The target is an ImmA/IrrE family metallo-endopeptidase from Brevibacterium, possibly a single domain of it.

Target sequence: MYHPWNTLRDQPDLTLHWANLPPPFHAVTDGEAIWLHDRLLQVERRCALAHELVHVERGTHCVDDAEETRVRRITAQRLIDTGDLIDTLKWAHTVEEAADELWVTPAVLQDRLLALSPVEKAMINHAIQTAWHQEH

Starting minibinder: PRYYYTPRSERRRRREIEELLELAEDLMEDASQNANNGGNSEAARQFISIVAILAGFVLSYIRERMRS

The two are predicted to dock like this:
């Protein structure tokens, strides 16, 4: 499992702060500091920190819509690996149920589904086909 | 200067919902082809689960649009 708190810990020049950010912002960065909104759930903190770390890594703290989309998809791919996604999709019946199992927000789960590669789509289809041939 | 992210455009949000619908269609086509093989207990539940999750995102978007 990816732990963004460990990534943050490994970057001593990057500082973390807590602030009352205006809606809808959970976090912001200028590339040297990260501010997290002070009234987030634990899962929201995890996702917001991971998102800002991708911005810092890419050097993109002031961005257009296309770059924000790229950051969201990279973030979702880090937070949810392919195997865990496929295993969860085998049984979860609601967005909330799947997101809780994967320890992400519903928004991150959406981004992960939007980030599926053709290979990953084939893996999902193969898992469905395998289950159908195993009638035991 | 310190910057916030540009909020996601409504066109981008709509595009993303369209992409989720396309994903659901792709999975439904493959599931339909595989349903002819007879067994359907666990595979049907997995397919229903995936479609239910995708529908959940689409319905949430629609509800949000109806309030605005």
């Amino acid at each position: 499992m990816y732990h963004p708190w460990n990534t943050l810990r490994d970057q001593p020049d990057l500082t973390l702060h807590w602030a009352n950010l205006p809606p809808p912002f959970h976090a912001v960065t200028d590339g040297e500091a990260i501010w997290l909104h002070d009234r987030l759930l634990q899962v929201e903190r995890r996702c917001a920190l991971a998102h800002e770390l991708v911005h810092v890594e890419r050097g993109t703290h002031c961005v257009d819509d296309a770059e924000e989309t790229r950051v969201r998809r990279i973030t979702a791919q880090r937070l949810i690996d392919t195997g865990d996604l496929i295993d969860t999709l085998k049984w979860a019946h609601t967005v909330e149920e799947a997101a809780d199992e994967l320890w992400v927000t519903p928004a991150v789960l959406q981004d992960r589904l939007l980030a599926l590669s053709p290979v990953e789509k084939a893996m999902i289809n193969h898992a469905i086909q395998t289950a159908w041939h195993q009638e035991h | 200067p310190r910057y916030y992210y540009t909020p996601r455009s409504e066109r981008r949000r709509r595009r993303e919902i369209e992409e989720l619908l396309e994903l659901a269609e792709d999975l439904m086509e493959d599931a339909s082809q595989n349903a002819n093989n007879g067994g359907n207990s666990e595979a049907a539940r997995q397919f229903i689960s995936i479609v239910a999750i995708l529908a959940g995102f689409v319905l949430s978007y629609i509800r949000e649009r109806m309030r605005s």

All structures and binding changes described here are computed predictions, not measurements.

## Variant 1: Y4F + A31P + Q46E

The binder's Y4, in the N-terminal loop, grazes the target's F25 and V28. A31 in helix 1 has no steady partner, and Q46 in helix 2 rests on the target's K90 and I128.

Predicted binding is essentially unchanged, so the starting design remains the template. F4 stays peripheral, P31 finds no partner, and E46 keeps K90 but loses I128.

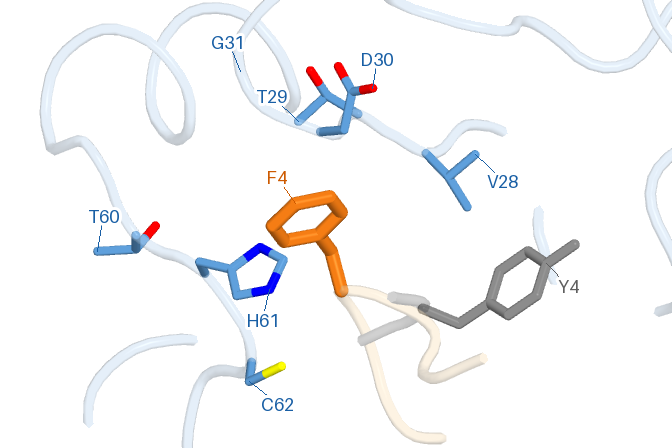
Y4F near the target's V28 and T29, with the old side chain gray, the new one orange and target residues blue. Each close-up shows one of several predicted models, with close polar atoms joined by dashes; some don't hold up in repeat predictions, and the text doesn't count them.

## Variant 2: Y3I

Loop residue Y3 brushes the target's V28, T29, H61 and C62.

The change seems inconsequential for modelled binding and is dropped. I3 settles against V28, apparently too small a gain to matter.

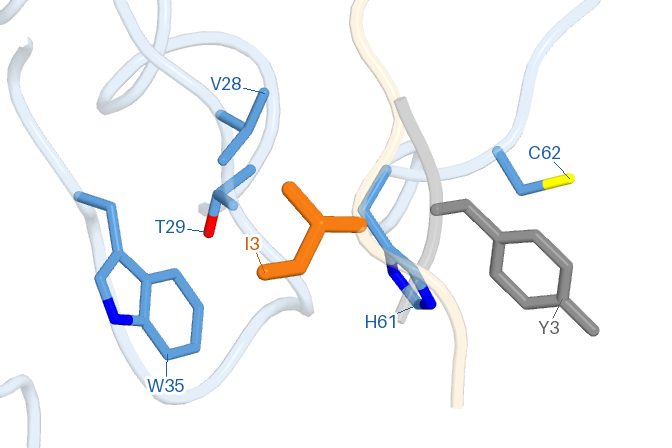
Y3I with the target's V28, T29 and H61.

## Variant 3: R2N + I50Q

Loop residue R2 lies against the target's D30 and W35, and I50 in helix 2 against its L89 and I128.

The predicted grip loosens sharply, and the binder can no longer be placed reliably. A polar glutamine plausibly suits that hydrophobic patch poorly, though R2N may share the blame.

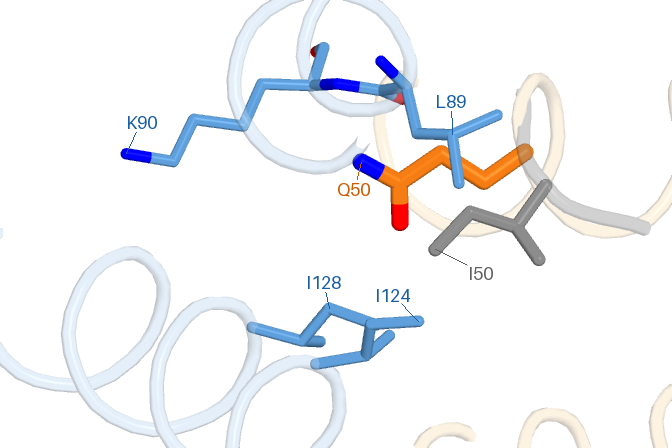
I50Q with the target's L89 and I128.

## Variant 4: R12P

R12 in helix 1 forms a salt bridge with the target's D65.

In the prediction, this looks like a far worse binder than the template, with no dependable placement. Proline removes the charge and, probably more importantly, the backbone NH that helical hydrogen bonding uses.

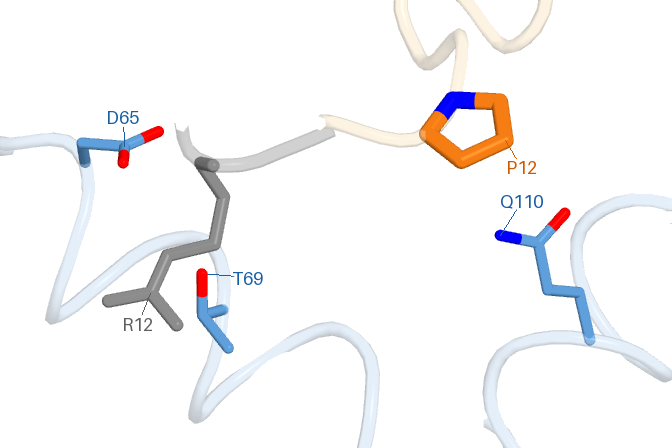
R12P laid onto the template's pose, near the target's D65 and T69.

## Variant 5: Y4M + D26Q + A43L

Y4 grazes the target's F25 and V28, D26 in helix 1 its K121, and A43 in helix 2 its I128 and W132.

Together the changes do essentially nothing to predicted binding, and none is kept. M4 nestles against F25 and V28, Q26 hydrogen-bonds to K121, and L43 only skims W132. Added contacts need not bring a benefit.

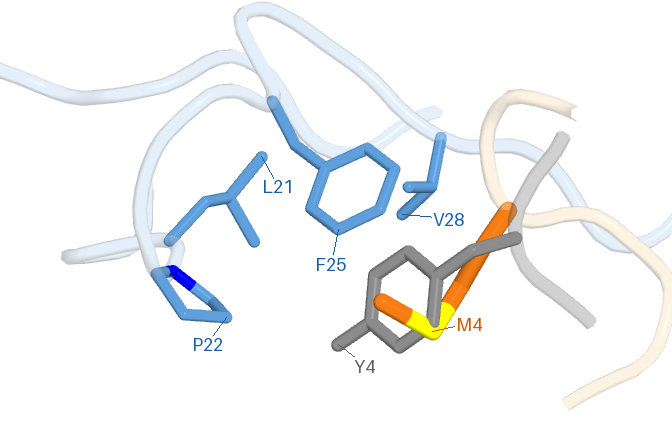
Y4M beside the target's F25 and V28.

## Variant 6: Y5Q + P7K + R12H

In the loop, Y5 hydrogen-bonds to the target's E52 and leans on its H55. P7 brushes the target's D65, the salt-bridge partner of R12.

The set appears inconsequential for computed binding, and the template stays. The pose shifts: Q5 reaches the target's P24, F25 and R72, K7 grazes R72, and H12 touches D65 without a salt bridge. New loop contacts may offset the lost ones.

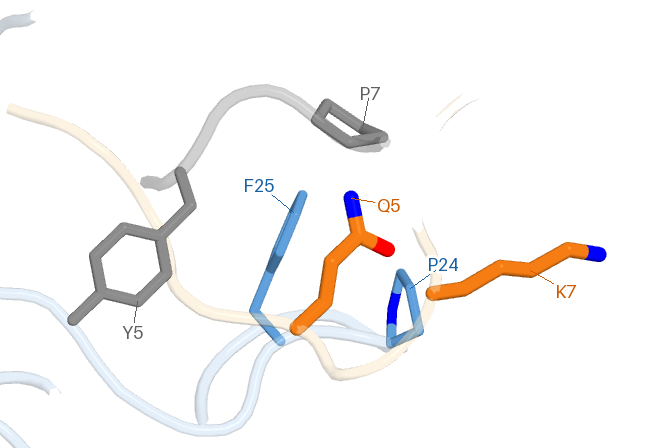
Y5Q + P7K near the target's P24 and F25, with the old binder laid onto the new pose.

## Variant 7: S49R + I53L

Both positions are in helix 2. S49 only skims the target's L89 and W91 through H93, while I53 rests on its A92 and T94.

The predicted grip tightens greatly, and this becomes the template. R49 hydrogen-bonds to the backbone of the target's L89, K90 and A92 and lies along W91 and H93. L53 covers A92 through V95. Arginine's reach and hydrogen-bond donors likely suit the carbonyls exposed where a target helix ends, although neither change is tested alone.

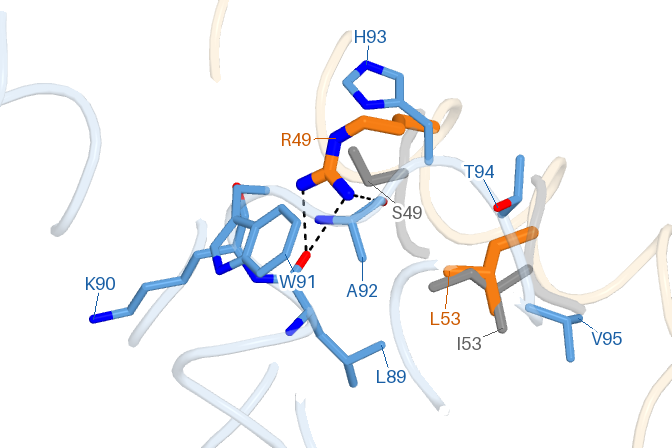
S49R + I53L against the target's L89 through V95.

## Variant 8: Y5R

In the current template, Y5 leans on the target's F25.

This looks like a better binder in the prediction and becomes the template. R5 keeps F25, forms a salt bridge with the target's E52, and hydrogen-bonds to its H55 and A27 backbone. A long side chain with a polar tip may fit this mixed surface better than a ring.

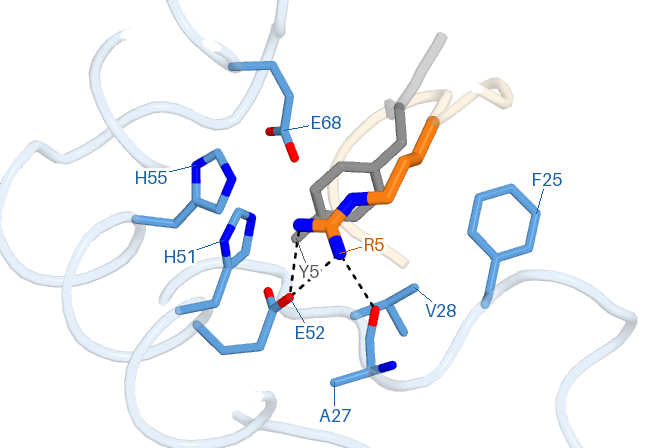
Y5R among the target's F25, A27, E52 and H55.

## Variant 9: Y3L + L23Y

Y3 brushes the target's T29, E52 and H61. L23 in helix 1 sits against its L116 and K121.

The pair greatly reduces predicted binding and leaves the placement uncertain. Since position 3 tolerated isoleucine earlier, crowding by the bulkier Y23 is the likelier cause, though unproven.

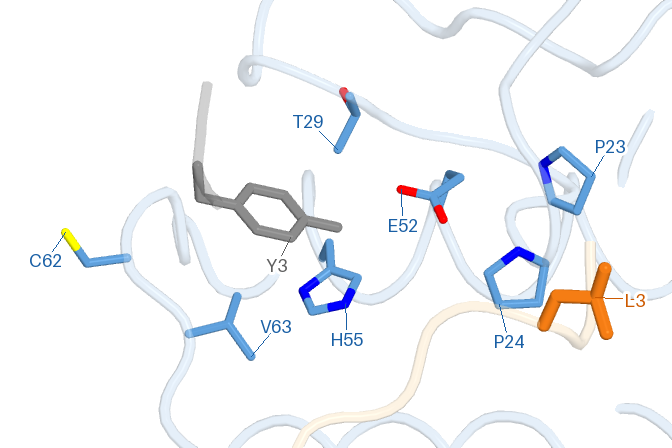
Y3L laid onto the template's pose, near the target's T29 and E52.

## Variant 10: T6N + L27F + G56Q

Loop residue T6 grazes the target's F25, L27 in helix 1 has no steady partner, and G56 in helix 2 hardly reaches the target's V95.

The combination seems favorable to predicted binding and becomes the template. N6 makes no lasting contact, but F27 meets the target's I124. Q56 lies on the target's T94 and V95 and hydrogen-bonds to the backbone of H93 and V95. The larger side chains probably fill unused space, though the credit cannot be divided.

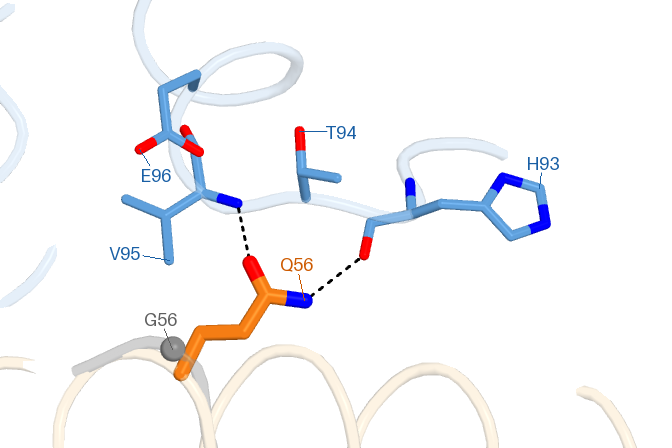
G56Q with the target's H93, T94 and V95.

## Variant 11: Y4P + R12V + I50L

Y4 now has no steady partner. R12 pairs with the target's D65 and hydrogen-bonds to its T69, and I50 touches its I128.

The modelled grip neither tightens nor loosens, so the template stays. P4 meets the target's F25, V12 still touches D65, and L50 spans the target's L89 and I128. Position 50 appears to accept a similar hydrophobe, and the salt bridge at 12 seems dispensable.

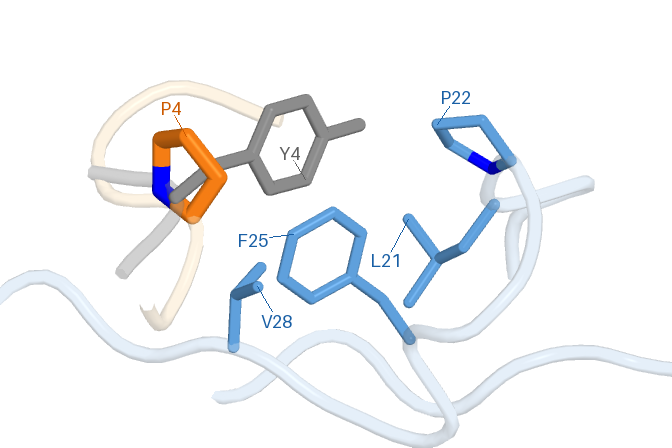
Y4P beside the target's F25 and V28.

## Variant 12: R49Q + L53Y

R49 bonds to the backbone of the target's L89, K90 and A92, while L53 covers its A92, T94 and V95.

The prediction makes this a far worse binder than the template. Q49 retains the bond to A92 but loses the rest, along with the target's W91 and H93. Y53 gains contacts, including hydrogen bonds to the target's backbone. Losing arginine's network is a plausible cause, but tyrosine's bulk may contribute.

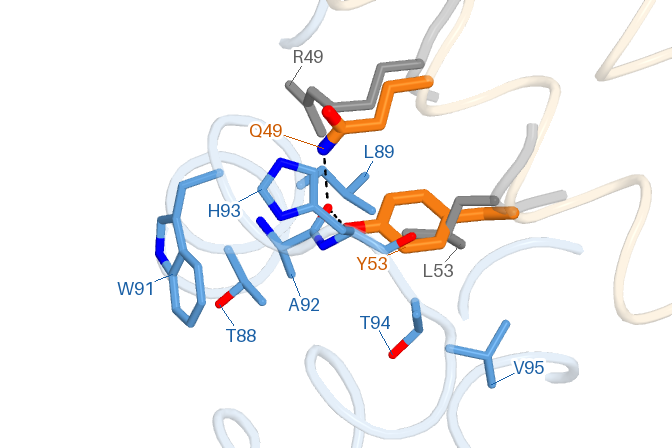
R49Q + L53Y against the target's L89 and W91 through V95.

## Variant 13: R5K + L53I

R5 forms a salt bridge with the target's E52, and L53 lies on its A92, T94 and V95.

These changes do essentially nothing to computed binding and are dropped. K5 moves to the target's E68, and I53 covers A92 through T94. Tolerance of the original isoleucine suggests that R49 supplied most of variant 7's gain.

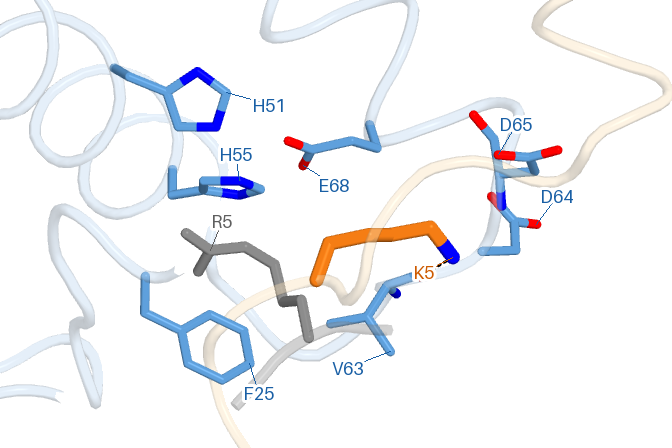
R5K near the target's H55 and E68.

## Variant 14: E42Y

E42 in helix 2 rests on the target's W132.

The change seems inconsequential for predicted binding and is not kept. Y42 touches the target's A131 as well as W132, but the binder's Q46 loses W132, so the gains and losses may cancel.

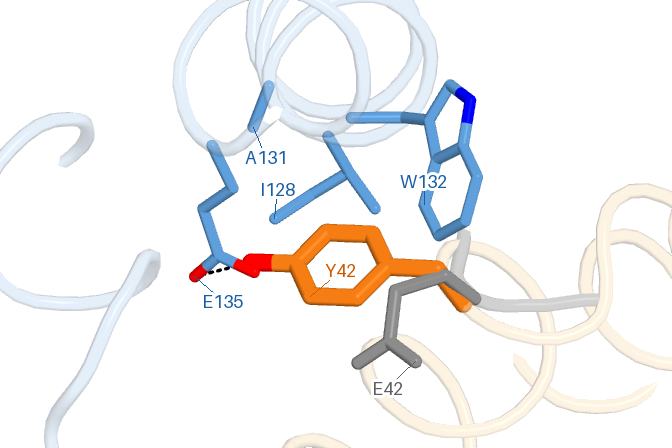
E42Y with the target's A131 and W132.

## Variant 15: R5L + E19Q + L53N

R5 pairs with the target's E52. E19 in helix 1 pairs with its R73 and touches its L114, and L53 covers its A92, T94 and V95.

The predicted grip loosens drastically, with no trustworthy pose. The changes remove partners for E52 and R73 and put a polar group at a hydrophobic contact. Any of them could contribute.

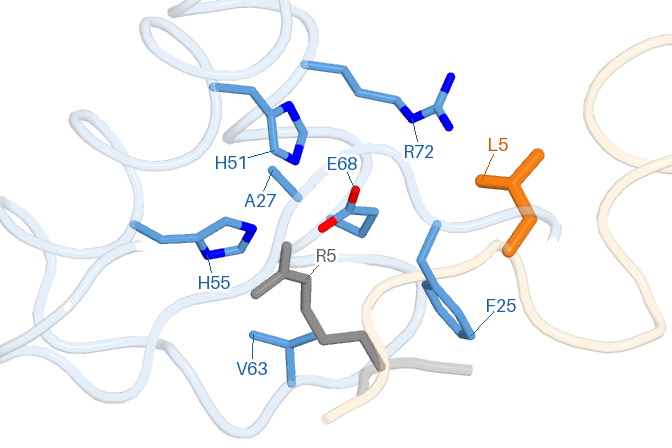
R5L laid onto the template's pose, near the target's F25, H55 and E68.

## Variant 16: R5D

This change reverses the charge of R5, the partner of the target's E52.

In the prediction it looks neither better nor worse than the template, which stays. D5 loses the salt bridge and sits near the target's like-charged E68. The contacts do not explain this tolerance, which cautions against crediting variant 8's gain to charge pairing.

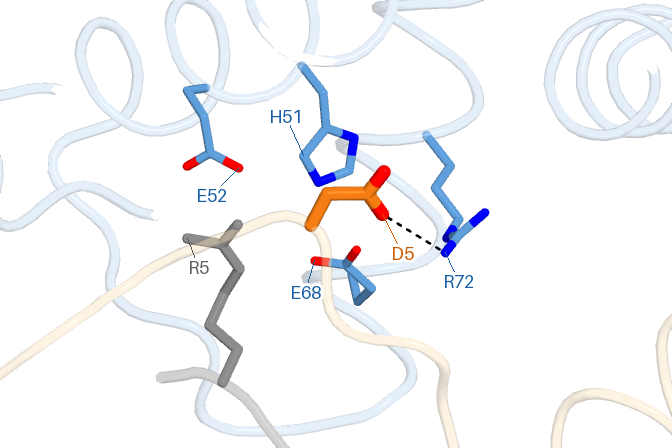
R5D near the target's E52 and E68, with the old binder laid onto the new pose.

## Variant 17: R12T + N34F + F47A

R12 engages the target's D65 and T69, N34 in helix 1 hydrogen-bonds to its Q129, and F47 in helix 2 rests on its N125 and I128.

Predicted binding is essentially unmoved, and the changes are dropped. T12 hydrogen-bonds to D65, while F34 spreads over N125, I128 and Q129, perhaps replacing what the small A47 gives up. With histidine, valine and threonine all tolerated at 12, proline's effect was probably on the backbone.

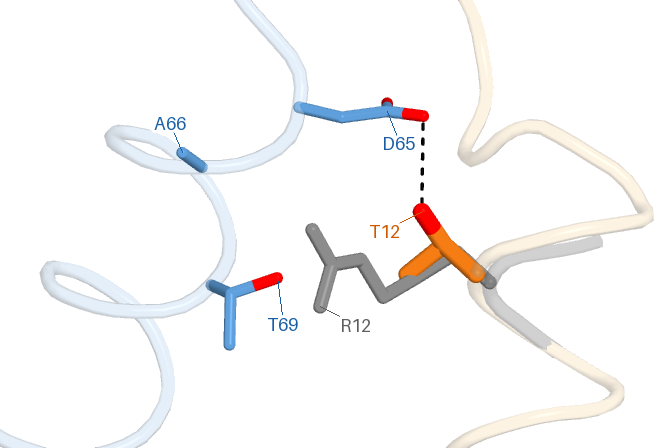
R12T with the target's D65 and T69.

## What this target wants

The best design is variant 10, carrying Y5R + T6N + L27F + S49R + I53L + G56Q. It is predicted to bind far better than the start, with a confidently modelled interface.

Final sequence: PRYYRNPRSERRRRREIEELLELAEDFMEDASQNANNGGNSEAARQFIRIVALLAQFVLSYIRERMRS

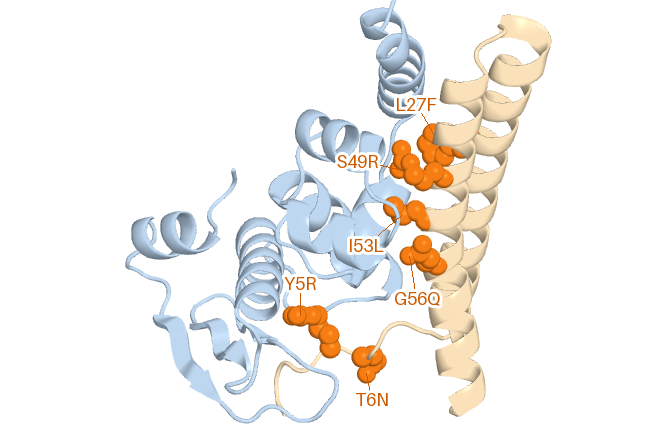
The final complex, with the target pale blue, the binder pale orange and side chains that differ from the start as orange spheres.

Above all, the predictions favor a helix 2 that engages the target's L89 through V95. That means arginine at binder position 49 and glutamine at 56 to hydrogen-bond with the backbone, and leucine or isoleucine at 53. Nonpolar side chains complete the face: isoleucine or leucine at 50 on the target's I128, F27 on its I124, and L20, L23 and F57 around its L109 through L116, although L20 and F57 were never varied. The binder's E19 retains a salt bridge to the target's R73.

Binder positions 3, 4, 12 and 42 accept other side chains with little predicted effect. Arginine beats tyrosine at 5, yet its charge appears unnecessary in the final design.

The predictions argue against proline at 12. Less certainly, since these changes came in groups, they also disfavor polar residues at 50 or 53, tyrosine at 23 or 53, and giving up R49 or E19.